The target is human B- and T-lymphocyte attenuator (Ig-like V-type domain).

Target sequence: KESCDVQLYIKRQSEHSILAGDPFELECPVKYCANRPHVTWCKLNGTTCVKLEDRQTSWKEEKNISFFILHFEPVLPNDNGSYRCSANFQSNLIESHSTTLY

Starting nanobody, numbered sequentially along the chain: QVQLVESGGGLVQAGGSLRLSCAASGRISSFKNFGWYRQAPGKQRELVAAIDSDGDTEYGDFVKGRFTISRGNAKNTVYLQMNSLSVEDTAVYYCAASSFDFYYYGGVDEDLYLYWGQGTQVTVSS

Predicted starting complex, target first:
């Protein structure tokens, strides 16, 4: 029944404490089936989530879950705010809940 | 390097109570989600209780209000209070944890727990 779907495990209202000058890794936990989906990060600006195409990203693989990582090397003063990850799966956009850096 | 160490298991008479503890340690600043699982000989491992970073809980159907999962004051400790124990509760109990947030909509996905303890034996005698 239940075809395998892509799932993004960012919990509603999750938060991360950050400090300018420090390194930080923001993780999007991704569960997928056969092929790893294309995942992107965006940052909320008002009602629009602006894609972070110029930021350093990477994948970390674990046994049963993969993490799409947005790197802050280092955190800058304006990096506070809310972020969301999204994936394309079967021509549908799947969006996570937002997570807040403060 | 992450380690989970269970404690509090042992032999207890039917109808009795036992409190299991799990201490998580490692280079992770906090553990977000914890679960307790159990496995009796010849049976599949099954969910006993789970708790997320907000304190939301889920229990296996067989628990029927007898067990309570809770977090310690330090976010890296979790407990399982087990009351009204019966012989059918005899099993090895495992602590499991993850370093990321997830939610329990539609049930707990065992695959999301990245770290597992070695287990503690609970034996209930009549």
């Amino acid at each position: 029944k239940e075809s395998c779907d892509v799932q993004l495990y960012i919990k509603r209202q999750s938060e991360h404490s950050i400090l300018a000058g420090d390194p930080f890794e923001l993780e999007c936990p991704v569960k997928y089936c056969a092929n790893r989906p294309h995942v992107t990060w965006c940052k909320l600006n008002g009602t629009t989530c602006v894609k972070l195409e110029d930021r350093q990203t990477s994948w970390k693989e674990e046994k049963n879950i993969s993490f799409f990582i947005l790197h802050f090397e280092p955190v800058l003063p304006n990096d506070n705010g809310s972020y969301r990850c999204s994936a394309n799966f079967q021509s549908n956009l799947i969006e996570s809940h937002s997570t807040t850096l403060y | 390097q992450v380690q989970l160490v269970e404690s509090g298991g042992g032999l207890v008479q039917a109808g009795g109570s036992l409190r299991l503890s799990c201490a998580a340690s490692g280079r992770i600043s906090s553990f977000k989600n914890f679960g307790w699982y159990r496995q009796a000989p010849g049976k599949q491992r099954e969910l006993v209780a789970a708790i997320d970073s907000d304190g939301d809980t889920e229990y296996g159907d067989f628990v029927k209000g007898r067990f309570t999962i809770s977090r310690g004051n330090a976010k890296n400790t979790v407990y399982l209070q087990m009351n009204s124990l019966s012989v059918e509760d005899t099993a090895v109990y495992y602590c499991a944890a993850s370093s990321f947030d997830f939610y329990y909509y539609g049930g707990v996905d065992e695959d999301l727990y990245l770290y597992w303890g070695q287990g503690t034996q609970v034996t209930v005698s009549s």

All structures and effects on binding described here are computed predictions, not measurements.

## Mutant 1: I28T, S99T, Y103I, Y105E

With I28T in CDR1 and S99T, Y103I and Y105E in CDR3, the nanobody is predicted to bind more tightly than the starting design. None of the old side chains holds a steady contact, and of the new ones only Thr99 reaches the target, grazing its Glu62 and Phe67. Elsewhere, salt bridges form from binder Arg27 to target Glu62 and from binder Asp56 to target Lys11, so the benefit may be indirect. No single edit can be credited, and all four enter the parent sequence, the running best on which each mutant is built.

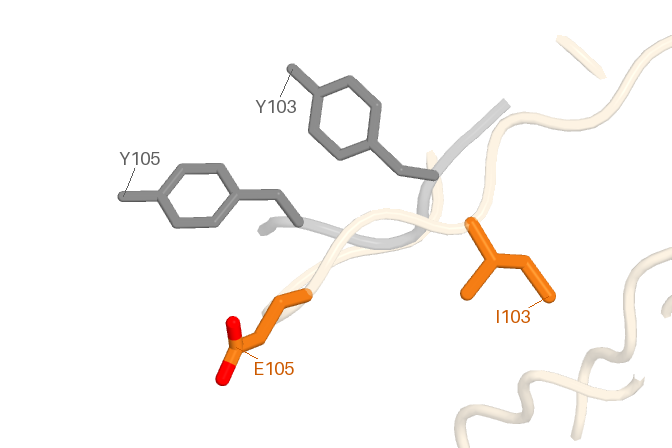
Y103I and Y105E, with old side chains gray and new ones orange; target residues, blue in other close-ups, are too distant to be drawn. These views use one predicted model apiece and draw its polar contacts as dashes; the discussion ignores those that don't recur across predictions.

## Mutant 2: D56W, D101V, D111K, Y113N

Combining D56W in CDR2 with D101V, D111K and Y113N in CDR3 is predicted to impair binding severely. In the parent sequence, Asp56 pairs with target Lys11, Asp101 lies beside the same lysine, and Asp111 pairs with target Lys31. Removing these charges, and reversing one, plausibly spoils the match to a positive surface. The mutant cannot be placed reliably, however, and its edits are dropped.

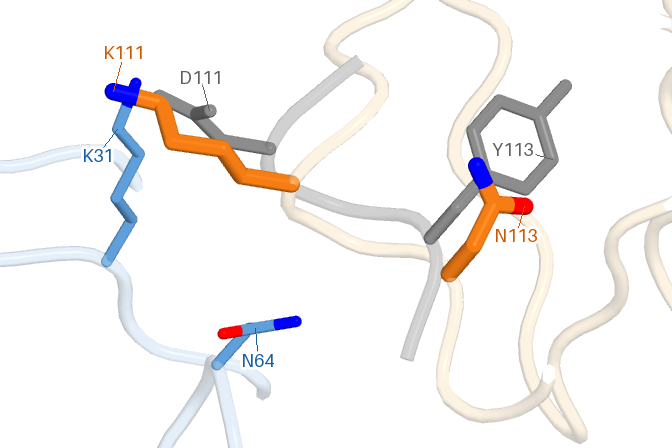
D111K and Y113N with target Lys31 and Asn64.

## Mutant 3: F31L, N33T, E58N, G107I

F31L and N33T in CDR1, E58N in CDR2 and G107I in CDR3 together make the modelled interaction stronger, and all are kept. Only Ile107 meets the target, laying a branched hydrocarbon against target Tyr9 where glycine had no side chain to offer. Binder Tyr104 also settles against target Lys11, while binder Phe102 loosens from target Tyr9 and the nanobody's Arg27 salt bridge disappears. The added packing may explain the gain, but G107I is not tested alone.

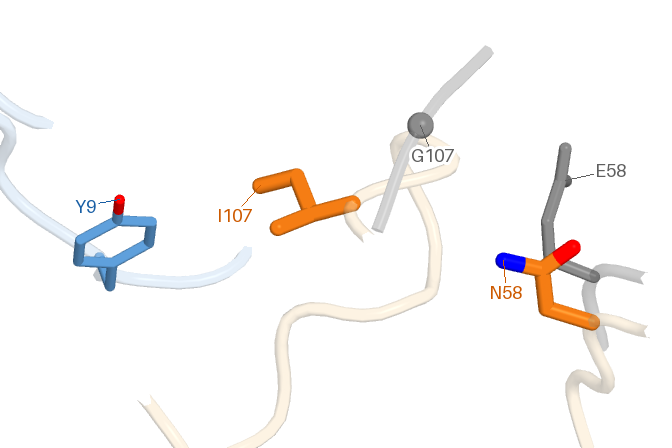
G107I and E58N with target Tyr9.

## Mutant 4: L31F, T33N, N58K, Y104F

The reversions L31F and T33N, joined by N58K and Y104F, give a mutant predicted to bind more weakly. Binder positions 31, 33 and 58 stay off the interface. Phe104 keeps the tyrosine's contact with target Lys11 and adds target His97, and binder Glu105 pairs with target Arg12. Yet binder Phe100 and Ile107 both lose their packing against target Tyr9, which may outweigh those gains. The parent sequence stands.

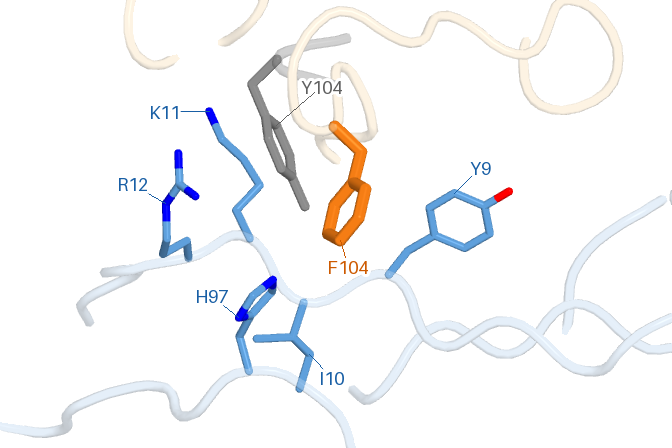
Y104F with target Tyr9, Ile10, Lys11, Arg12 and His97.

## Mutant 5: F102V

The CDR3 edit F102V makes the modelled interaction far weaker and is discarded. Either side chain only brushes target Tyr9, but the surroundings change: binder Tyr104 moves from target Lys11 to Gln7 and Tyr9, binder Ile107 leaves target Tyr9, and binder Asp111 loses its salt bridge to target Lys31. A short, β-branched valine may support the loop's shape poorly.

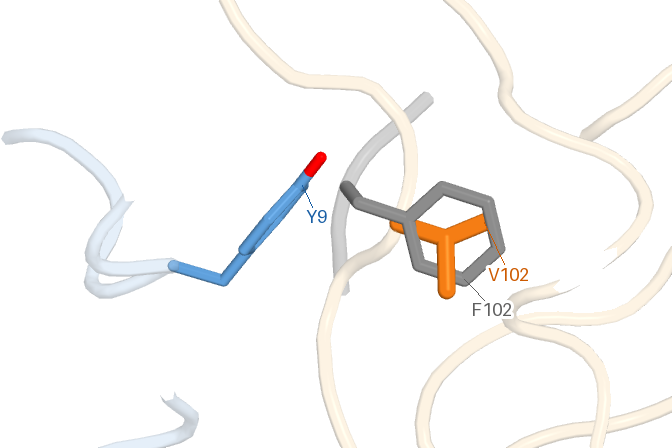
F102V beside target Tyr9.

## Mutant 6: S98A

S98A, at the start of CDR3, is predicted to improve binding slightly and joins the parent sequence. Neither serine nor alanine makes a lasting target contact. The neighbouring Thr99 gains a hydrogen bond to target Glu62, while binder Leu114 comes away from target Phe67. Losing the hydroxyl perhaps lets the base of the loop settle differently.

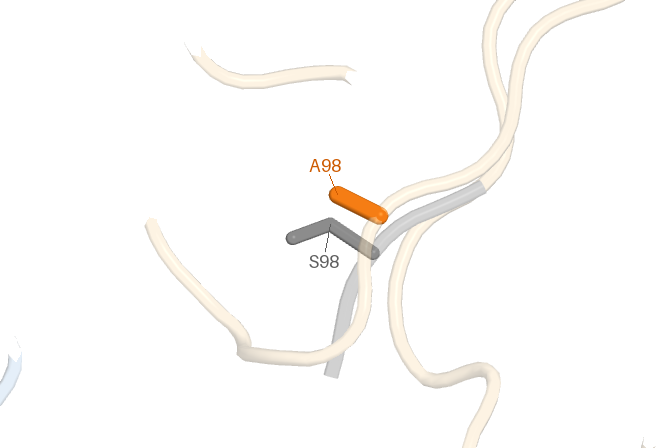
S98A, with no target residue near enough to draw.

## Mutant 7: Y113F

With Y113F, late in CDR3, the nanobody is predicted to bind more weakly, so tyrosine stays. Neither ring engages the target steadily. Binder Asp101 gains packing against target Lys11, as do binder Phe102 and Tyr104 against target Tyr9, so the contacts do not explain the decline.

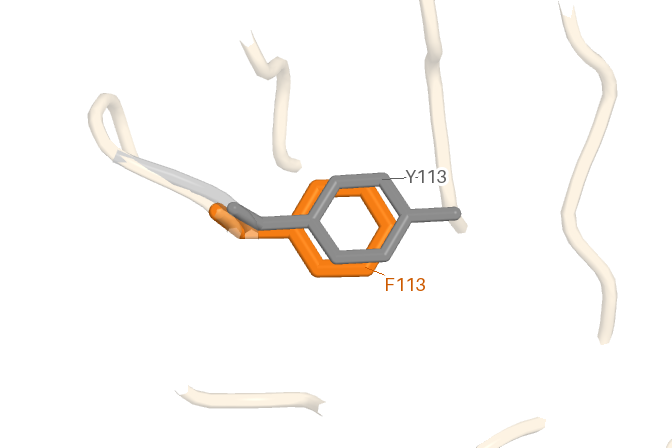
Y113F, with no target residue within drawing range.

## Mutant 8: D101E

D101E leaves predicted binding essentially unchanged and is not adopted. Aspartate and glutamate both sit at the edge of target Tyr9 and Lys11. This CDR3 position seems to tolerate an extra methylene when the negative charge remains.

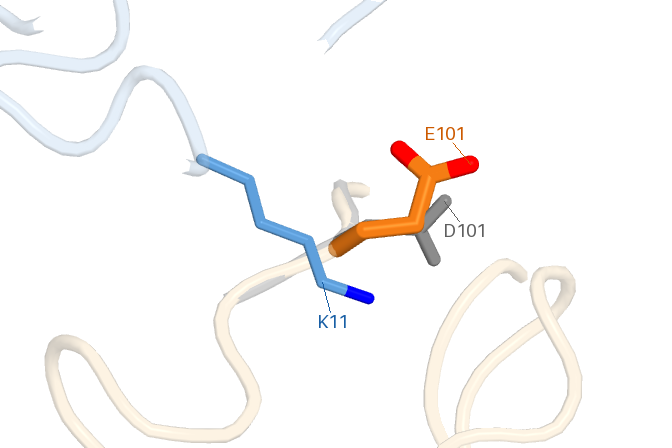
D101E beside target Lys11.

## Mutant 9: L114V

L114V is predicted to impair binding, and leucine is retained. Near the end of CDR3, Leu114 rests against target Glu62, whereas the shorter valine only skims target Glu62 and Lys63. The lost reach may matter more than the packing that binder Phe102 and Tyr104 gain elsewhere.

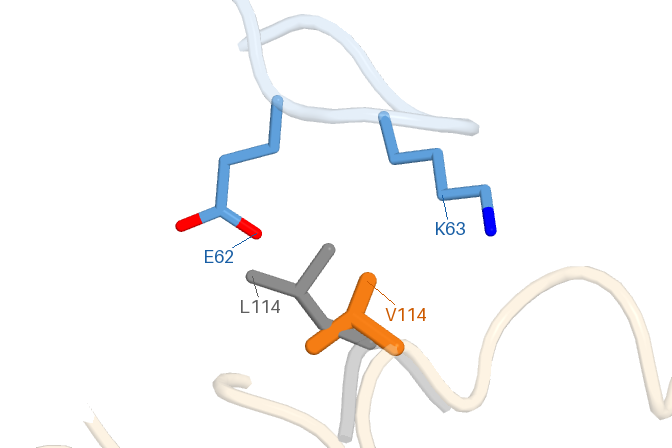
L114V with target Glu62 and Lys63.

## Mutant 10: Y104L

After Y104L, the modelled interaction is about as strong as before. In this parent sequence, Tyr104 only grazes target Arg12. Leucine instead lies against target Lys11, and binder Glu105 gains a hydrogen bond to the backbone of target Arg12. An aliphatic side chain appears adequate here, but the new contacts bring no net advantage and tyrosine stays.

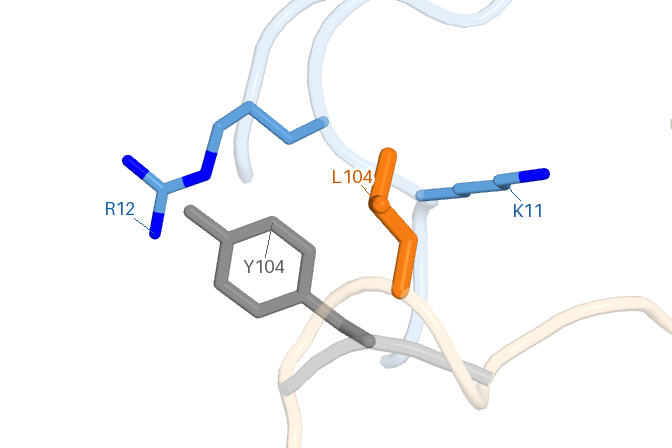
Y104L with target Lys11 and Arg12.

## Mutant 11: D54Y, T99N, L112F, L114H

A mutant carrying D54Y, T99N, L112F and L114H is predicted to bind far more weakly and is set aside. Each edit replaces an interface residue: Asp54 forms a salt bridge with target Lys11, Thr99 and Leu114 engage target Glu62, and Leu112 rests on target Tyr9. Charge, hydrogen bonding and fit could all suffer, but without a dependable pose or separate tests the cause remains open.

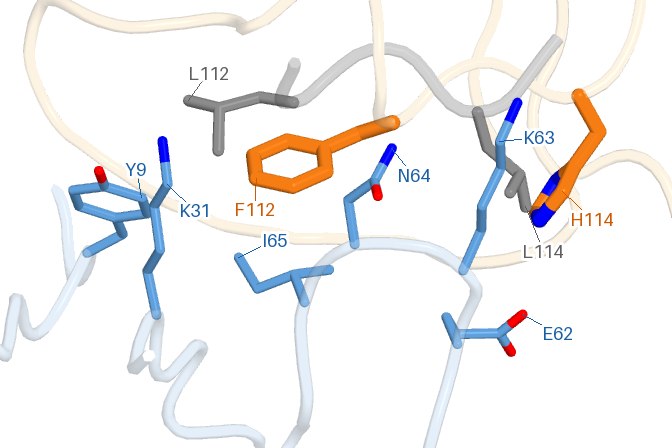
L112F and L114H with target Tyr9, Lys31 and Glu62 through Ile65.

## Mutant 12: D101I

D101I alone is predicted to impair binding severely, and aspartate is kept. Asp101 touches target Tyr9 and Lys11 only lightly, yet with isoleucine no reliable binding arrangement emerges. Since glutamate is tolerated, negative charge near the lysine probably matters, although β-branching could also disturb the loop.

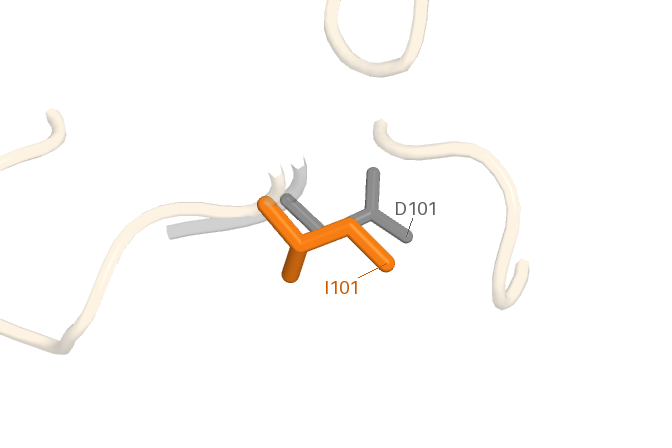
D101I, with the old binder laid onto the new pose and no target residue close enough to draw.

## Mutant 13: F102L

F102L makes the modelled interaction slightly stronger and is carried forward. Like phenylalanine, leucine merely brushes target Tyr9, but binder Tyr104 now packs against target Tyr9 and His97, and binder Leu112 against target Lys31. Leucine is longer than valine and branches farther from the backbone, which may suit the loop better.

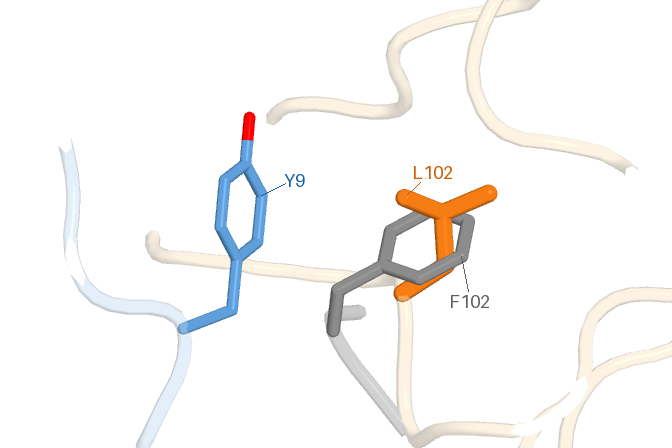
F102L beside target Tyr9.

## Mutant 14: Y113F with Leu102

Made in the new parent sequence, Y113F is predicted to improve binding slightly and is kept. The position still lacks a steady target contact, and binder Leu114 loses its packing against target Glu62, so the contacts again offer no explanation. The same edit is unfavorable alongside binder Phe102, which suggests that its effect depends on the rest of CDR3, though so small a gain warrants caution.

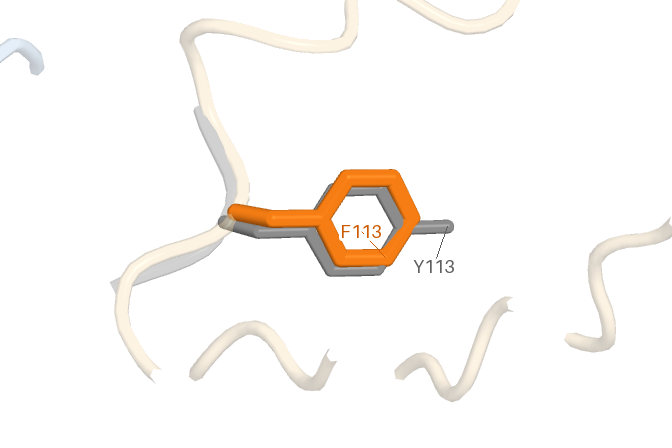
Y113F, with no target residue close enough to appear.

## Mutant 15: L102Y

With L102Y the modelled interaction gets much weaker, and leucine remains. Tyrosine adds only a glancing contact with target Lys11 to that with target Tyr9. Binder Tyr104 shifts from target Gln7 and Tyr9 to Lys11, and binder Asp101 loses its packing on that lysine. The larger, hydroxyl-bearing ring seems to rearrange the loop at a cost that new polar contacts from binder Ile103 and Asp111 do not repay.

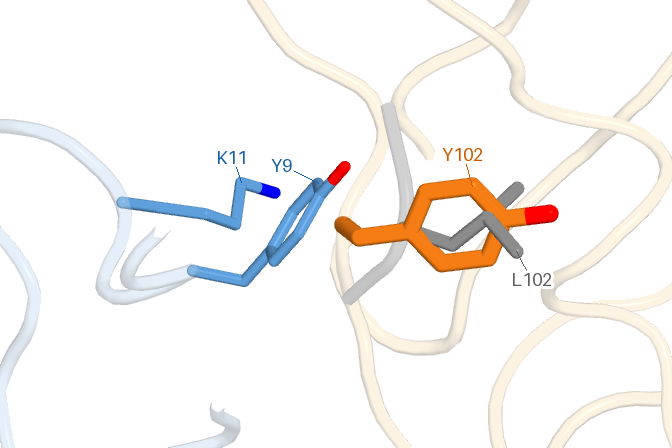
L102Y with target Tyr9 and Lys11.

## Mutant 16: T99H

T99H yields a nanobody predicted to bind more weakly and is rejected. Thr99 both packs against target Glu62 and hydrogen-bonds to it, whereas histidine scarcely touches it. The hydrogen bond from binder Glu105 to target His97 also goes. A compact hydroxyl side chain probably meets the glutamate with better geometry than an imidazole ring.

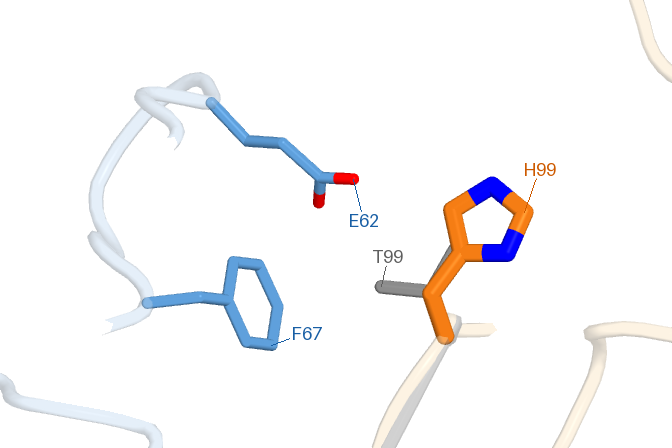
T99H with target Glu62 and Phe67.

## Mutant 17: L31I, I103W, E110Q, F113Y

Together, L31I, I103W, E110Q and F113Y are predicted to impair binding greatly, and none is retained. Of these binder positions, only 103 contacts the target. Where isoleucine grazes target Lys11, tryptophan spreads over target Tyr9, Ile10, Lys11 and His97 and hydrogen-bonds to the Ile10 backbone. Meanwhile, binder Asp101 loses its packing on target Lys11, and binder Tyr104 moves from target Gln7 and Tyr9 to Arg12. The indole may displace more useful contacts, but its effect cannot be separated from the other edits.

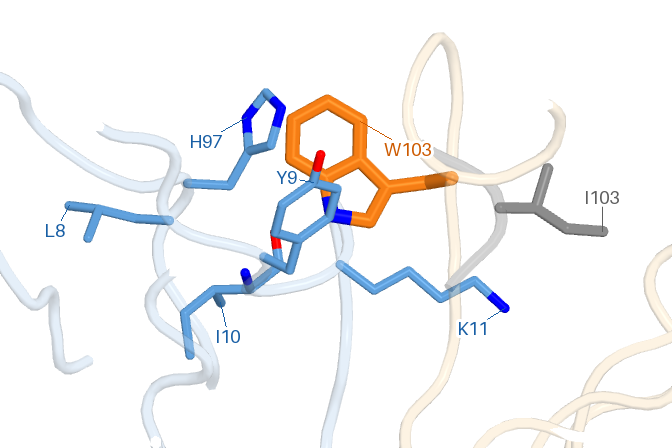
I103W with target Leu8, Tyr9, Ile10, Lys11 and His97.

## What the target asks of a binder

The best design is mutant 14, predicted to bind far more tightly than the starting nanobody and modelled with a confident interface. It carries I28T, F31L, N33T, E58N, S98A, S99T, F102L, Y103I, Y105E, G107I and Y113F.

Final sequence: QVQLVESGGGLVQAGGSLRLSCAASGRTSSLKTFGWYRQAPGKQRELVAAIDSDGDTNYGDFVKGRFTISRGNAKNTVYLQMNSLSVEDTAVYYCAAATFDLIYEGIVDEDLFLYWGQGTQVTVSS

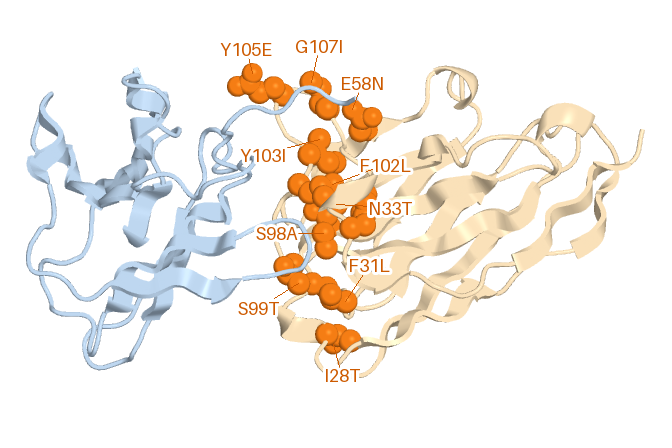
The final complex, with the target pale blue, the binder pale orange and side chains that differ from the start as orange spheres.

The predictions favor acidic side chains facing the target's basic loop residues. Binder Asp52, Asp54 and Asp56 form salt bridges with target Lys11, and binder Asp101 packs against it. Binder Glu105 pairs with target Arg12, and binder Asp109 with target Lys31.

They also favor aromatic or aliphatic packing around target Tyr9, supplied by binder Phe100, Tyr104 and Leu112, with Phe100 extending to target Pro29, Ile65 and Phe67. Hydrogen bonds from binder Thr99 to target Glu62 and from the binder's Asp111 backbone to target Asn64 add polar anchors.

Within CDR3, the modelled preferences are threonine over histidine at 99, an acid at 101, leucine or phenylalanine at 102, and leucine over valine at 114. The predictions argue against stripping the acidic residues, against valine or tyrosine at 102, and against accepting added contacts as a benefit when they come at the expense of existing packing on target Tyr9 and Lys11.